User: This 90-residue minibinder is designed against a protein-tyrosine-phosphatase from Gammaproteobacteria. How does it sit?

Target: MRILMVCLGNICRSPSAEGVLRHKLKQAGLVDKVFVDSAGIGGWHEGDTPDKRAQKVAKNRGYDISGLGARQIQPDDFSSFDVILGMDHNNIKALKQMPQGSAVIDLFLNYAHAERTEMVDPYYGDMQDFDQMFDLLEVGCDAIIQRLKGQL

Starting design: MTEEQRKAYIEALRIANSLGEEDDYEKYKEALKAENPADAVAKLIFDQADRIGSKLAYIVAKALIEAAIFDPEEALKNMKEKLREQGFEV

This is the structural model for those sequences.
Amino acid sequence: MRILMVCLGNICRSPSAEGVLRHKLKQAGLVDKVFVDSAGIGGWHEGDTPDKRAQKVAKNRGYDISGLGARQIQPDDFSSFDVILGMDHNNIKALKQMPQGSAVIDLFLNYAHAERTEMVDPYYGDMQDFDQMFDLLEVGCDAIIQRLKGQL
Amino acid sequence: MTEEQRKAYIEALRIANSLGEEDDYEKYKEALKAENPADAVAKLIFDQADRIGSKLAYIVAKALIEAAIFDPEEALKNMKEKLREQGFEV
């Protein structure tokens, strides 16, 4: 199983989702069965590490995302991954306008627990908005782990 | 690049240049000649975030990427609305 997390710039939501899910896959003993990565709709952050606010909240919660580098989603990703998860409806709209492959495209929280709730872009917010993002990511990734255990 | 996309990029860049307190407009226009114009200009604007302000840089960069993917006129409208919300005169 190969899962790609996608947001607009690949510096806040999607690398944080990757880091949280990767950590929980390790705790569940699933790292040999499930691969997780992240990418952005746009490429202007190519090579950048995640937003420092995201890195700080992640570190305080025991996740390490400091080594991740941003990248733009590529045509090959649509066939290399089994599932591509957008963080908001604009991400989904953008993904569906690109050349399609075998990957299933879904909203992160809908894939996690069948809620059509978006992950709000925290870029304009403060540390509390980043804390709230991680709260949602942790609950969502726990639900994804349960879903994956039922499929594997 | 479509004519609608080009018009939206030029207007977004004129707004960014007038709010940024320095004249970078020719650099932005030159970046529009790149193979991927929206990404090239968005990167150039965001590289200036320390000088022009991170909120301005992010709002404009996001609008340029959205104009490349969605309706350019709607992306520009949304950019202007967000700038006004953040206290910019647009």

Reply: Every structure and binding outcome here is computed rather than measured. On binder helix 3, D39, A42 and F46 meet the target's G43, W44, H45 and Y123. On helix 4, Y58, I59, K62 and I65 cover the target's L8, W44, D121, Y123 and Y124. Binder I69 and F70 rest against a target helix around A94, and binder K82 touches target Y124.

User: Binder D39 hydrogen-bonds to the backbone of target G43, and A61 grazes target W44. Would D39S with A61P make a stronger or weaker binder?

Reply: Weaker, by prediction, with no dependable pose. Proline may disrupt helix 4, but the substitutions aren't separated.

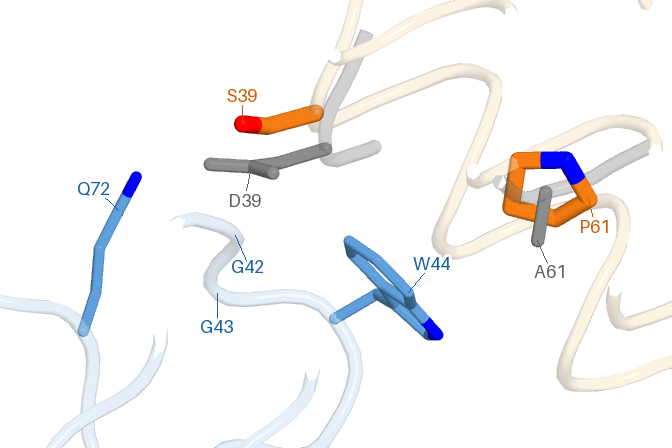
Binder D39S and A61P near target G43, W44 and Q72, with old side chains gray, new ones orange and target residues blue. Each close-up shows one of several predicted models, with close polar atoms joined by dashes; a bond that most other predictions lack is treated as absent in the text.

User: Binder K43 brushes target W44, I65 packs against it, and K82 meets target Y124. With K43E, I65V and K82P, is the candidate less sticky?

Reply: Yes, it is predicted to be less sticky, and its placement is uncertain. Charge reversal, reduced packing or another helical proline could each contribute.

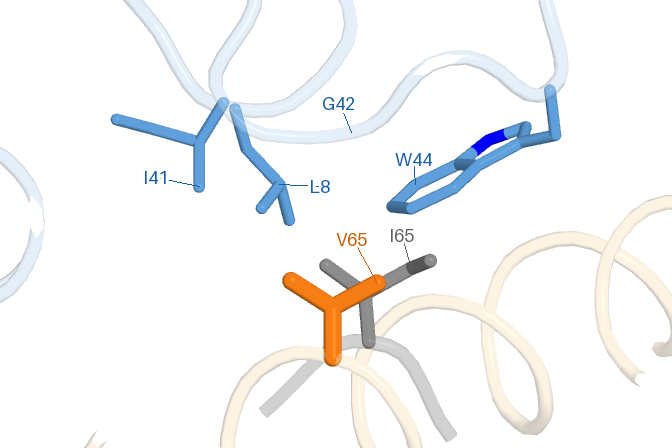
Binder I65V beside target L8, I41, G42 and W44.

User: Binder A42 lies against target W44. How does A42V look?

Reply: Poor; predicted binding deteriorates, and no clear pose emerges. Branched valine may be too bulky so close to the indole ring.

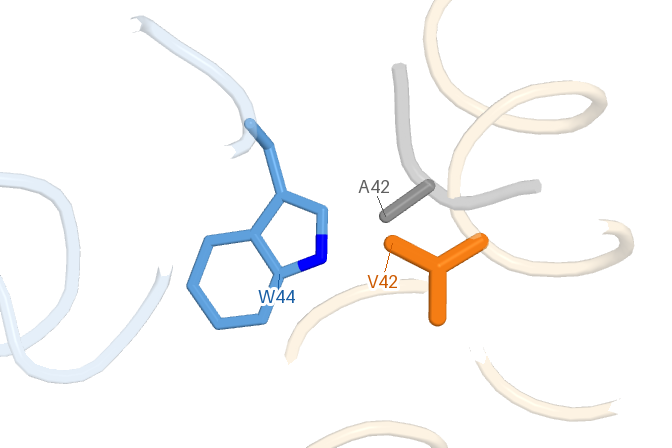
Binder A42V beside target W44.

User: Binder Y58 hydrogen-bonds to target D121 and packs against Y123 and Y124. What would you expect from Y58F?

Reply: Expect weaker binding, with no reliable placement. Only the hydroxyl is removed, suggesting that its bond to D121 matters.

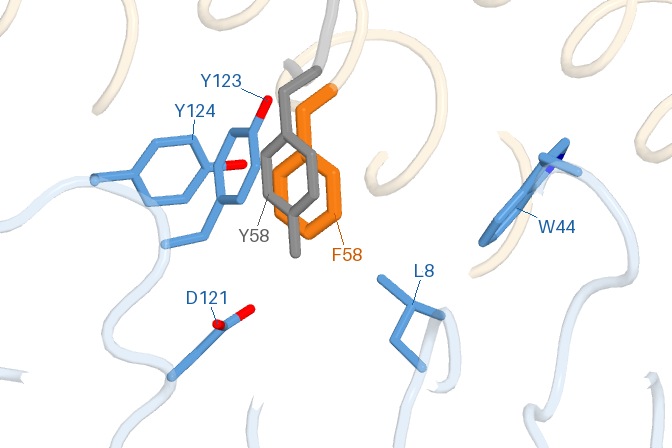
Binder Y58F near target D121, Y123 and Y124.

User: Binder F70, in a loop, touches target N90, K93, A94 and Q97. Does F70W favour binding or disfavour it?

Reply: It disfavours predicted binding and leaves the pose unresolved. The larger ring may fit poorly against that helix.

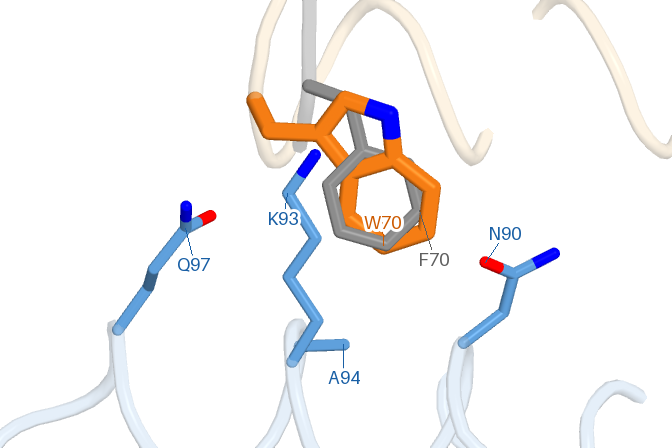
Binder F70W beside target N90, K93, A94 and Q97.

User: Binder F46 packs against target W44, H45 and Y123, while D39 holds target G43. Is D39N with F46Y stronger or weaker?

Reply: Stronger in the prediction, so this becomes the working design. Both keep their contacts, while N39 adds a hydrogen bond to target Q72 and Y46 adds one to target Y123. Either polar addition could explain the gain.

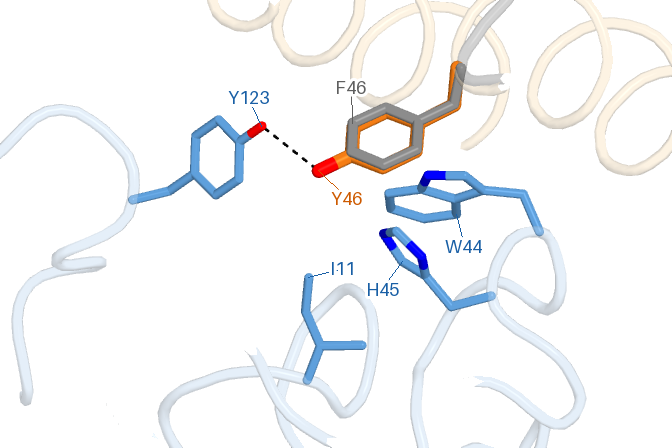
Binder F46Y near target W44, H45 and Y123.

User: Binder K62 rests on target L8, F70 on the helix around A94, and K82 on Y124. Do K62R, F70I and K82R make it less sticky?

Reply: Yes, far less, as modelled. No trustworthy pose remains to show why. Even substitutions that preserve charge or hydrophobicity change shape, which may matter here.

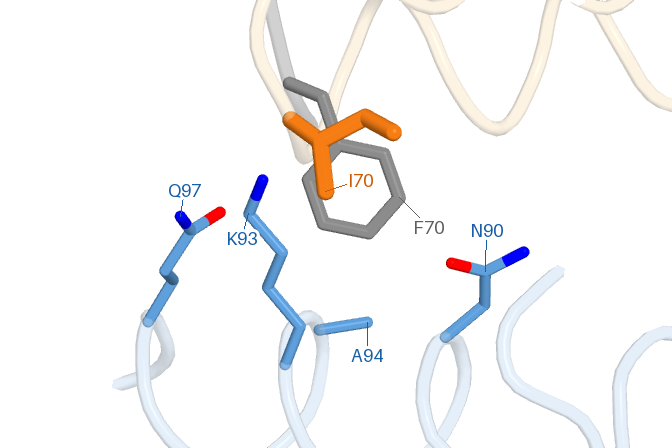
Binder F70I beside target K93, A94 and Q97.

User: Binder N39 bonds to target G43 and Q72, and Y46 contacts target W44, H45 and Y123. How does N39S with Y46E look?

Reply: Unremarkable, with predicted binding about unchanged, so the working design stays. S39 loses both bonds and only skims target W44. E46 packs against and hydrogen-bonds to W44, and binder K62 gains a salt bridge to target D121. These gains may offset the losses.

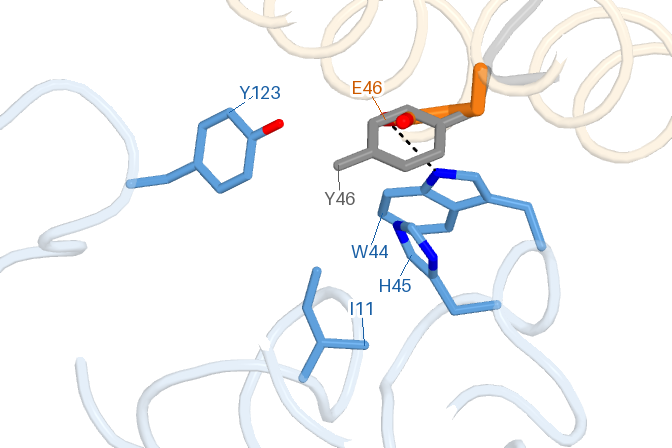
Binder Y46E near target W44, H45 and Y123.

User: Take the same N39 and Y46, plus binder K62 on target L8. What would you expect from N39Y, Y46S and K62Y?

Reply: Expect much weaker binding, without a settled pose. Serine may leave a gap while the tyrosines crowd their neighbours, but no single cause is isolated.

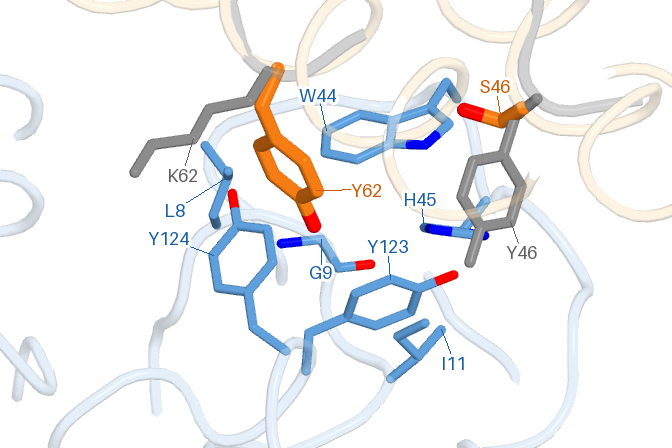
Binder Y46S and K62Y near target L8, W44, H45 and Y123, overlaid on the earlier design's pose.

User: Binder K43 and Y46 both pack against target W44. Does K43L with Y46I favour binding?

Reply: It strongly disfavours predicted binding, and the placement is unclear. Both lose their polar groups, so hydrophobic bulk alone may not suit this patch.

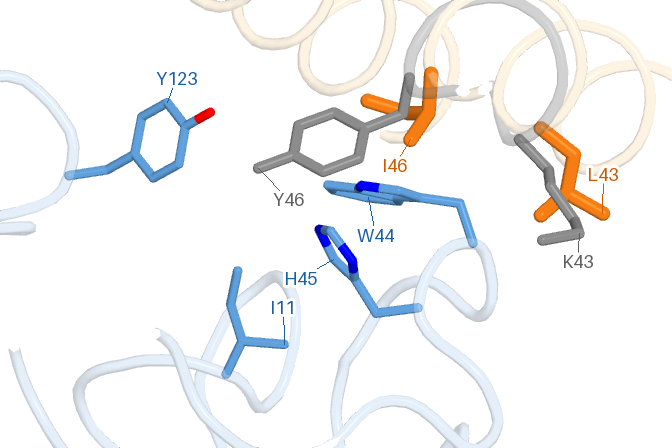
Binder Y46I and K43L near target W44, H45 and Y123.

User: What about K43R alone, at that lysine against target W44: stronger or weaker?

Reply: Predicted stronger, and it joins the working design. R43 keeps the packing, hydrogen-bonds to the W44 backbone and forms a salt bridge with target D48. Arginine's long reach and multiple donors probably allow this, outweighing the loss of binder Y46's bond to target Y123.

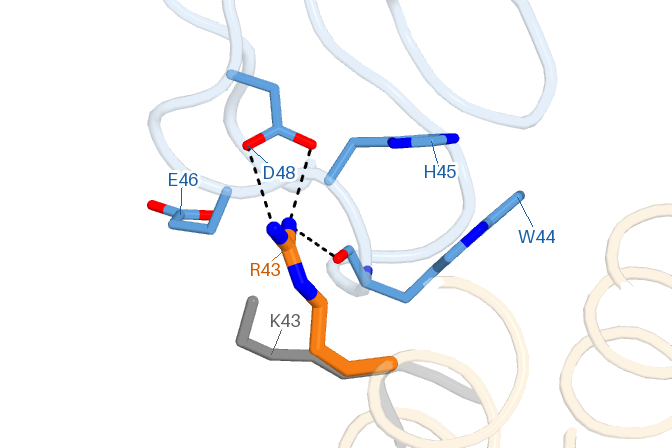
Binder K43R near target W44, H45 and D48.

User: Binder A49 has no consistent contact, E66 grazes target N90, and F70 touches target K93, A94 and Q97. Do A49E, E66Y and F70L make it less sticky?

Reply: No, it is predicted to be far stickier, and all three carry forward. E49 hydrogen-bonds to target Y123. Y66 packs against target L8, N90 and A94 and bonds to N91, while L70 retains K93 and A94. Binder Y58 and I65 also reach target L8, and I65 reaches I41. Fuller packing around L8 plausibly helps, though the credit cannot be divided.

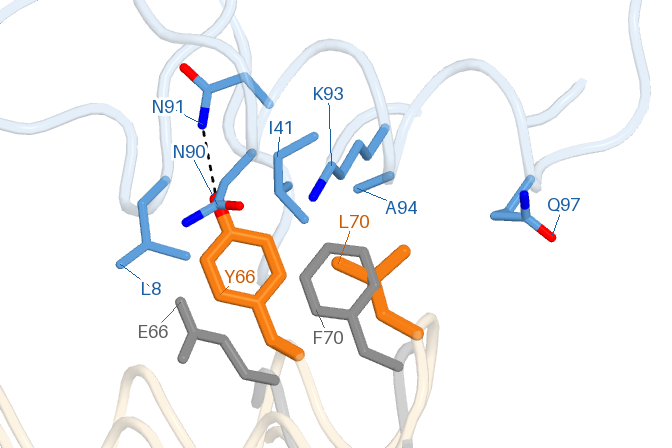
Binder F70L and E66Y near target L8, N90, N91, K93 and A94.

User: Binder A42 sits against target W44, and S54 against Y123. How does A42V with S54K look?

Reply: Very poor; predicted binding falls sharply. V42 still touches W44, but K54 only brushes target Y123 and Y124. Binder A61 loses W44 and K82 loses Y124, though new contacts appear elsewhere. Valine may displace the binder, consistent with its earlier result alone, and K54 could also contribute.

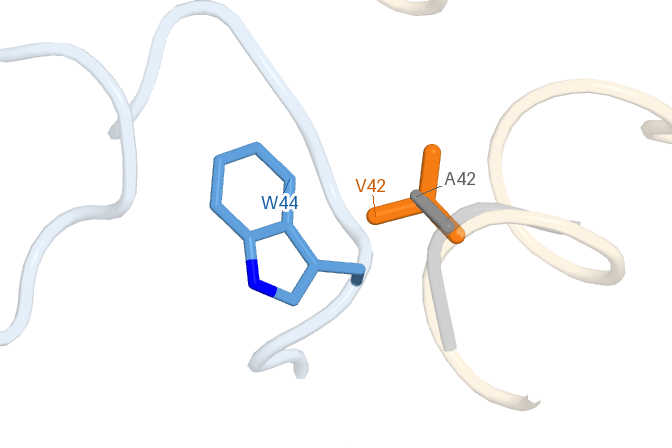
Binder A42V beside target W44.

User: Binder I65 now packs against target L8, I41, G42 and W44. What would you expect from I65G?

Reply: Expect much weaker binding. G65 scarcely reaches W44, and binder Y46, S54 and Y58 each lose a contact, despite gains at the edges. Glycine probably leaves a central cavity and may loosen the helix.

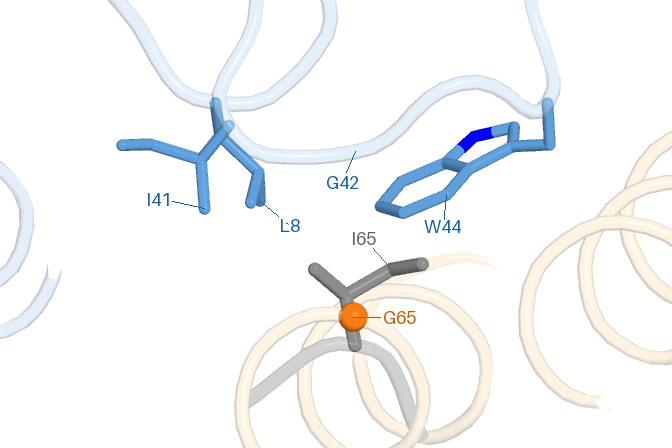
Binder I65G beside target L8, I41, G42 and W44.

User: Binder E49 bonds to target Y123, Y58 to D121 and Y66 to N91, with both rings on target L8. Do E49L, Y58E and Y66E favour binding?

Reply: They strongly disfavour predicted binding. L49 makes no lasting contact. E58 trades D121 and L8 for hydrogen bonds to target W44 and H45, and E66 keeps only L8. Binder K62 gains a salt bridge to target D121, but I65 loses L8 and I41. The new polar contacts apparently cannot replace the lost packing and bonds.

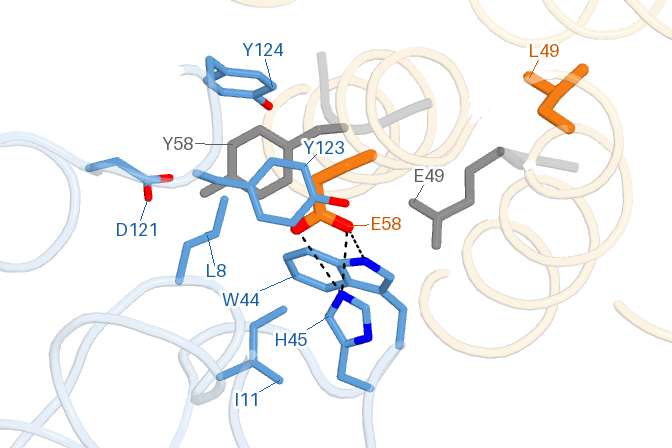
Binder Y58E and E49L near target W44, H45, D121 and Y123.

User: Which design is best overall?

Reply: The one carrying D39N, K43R, F46Y, A49E, E66Y and F70L. It is predicted to bind far better than the start, with a confidently modelled interface.

Final design: MTEEQRKAYIEALRIANSLGEEDDYEKYKEALKAENPANAVARLIYDQEDRIGSKLAYIVAKALIYAAILDPEEALKNMKEKLREQGFEV

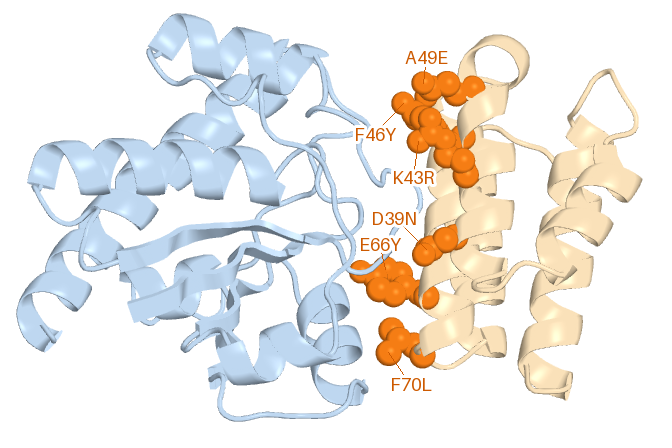
The whole final complex, with the target pale blue, the binder pale orange and side chains that differ from the start as orange spheres.

User: What does this target want from a binder?

Reply: The predictions favour surrounding target W44 with a small residue at binder position 42, a substantial hydrophobic one at 65, and arginine at 43 reaching target D48. They also favour tyrosine at 58, bonding to target D121.

With support only from combined substitutions, they favour tyrosine at 66 by target L8 and N91, leucine at 70 against the target helix, and hydrogen-bonding N39, Y46 and E49. Positions 39 and 46 allow some latitude, since serine and glutamate together perform comparably.

The predictions argue against valine at 42, phenylalanine at 58, glycine at 65 and tryptophan at 70. Helical prolines also look risky, although neither appears on its own.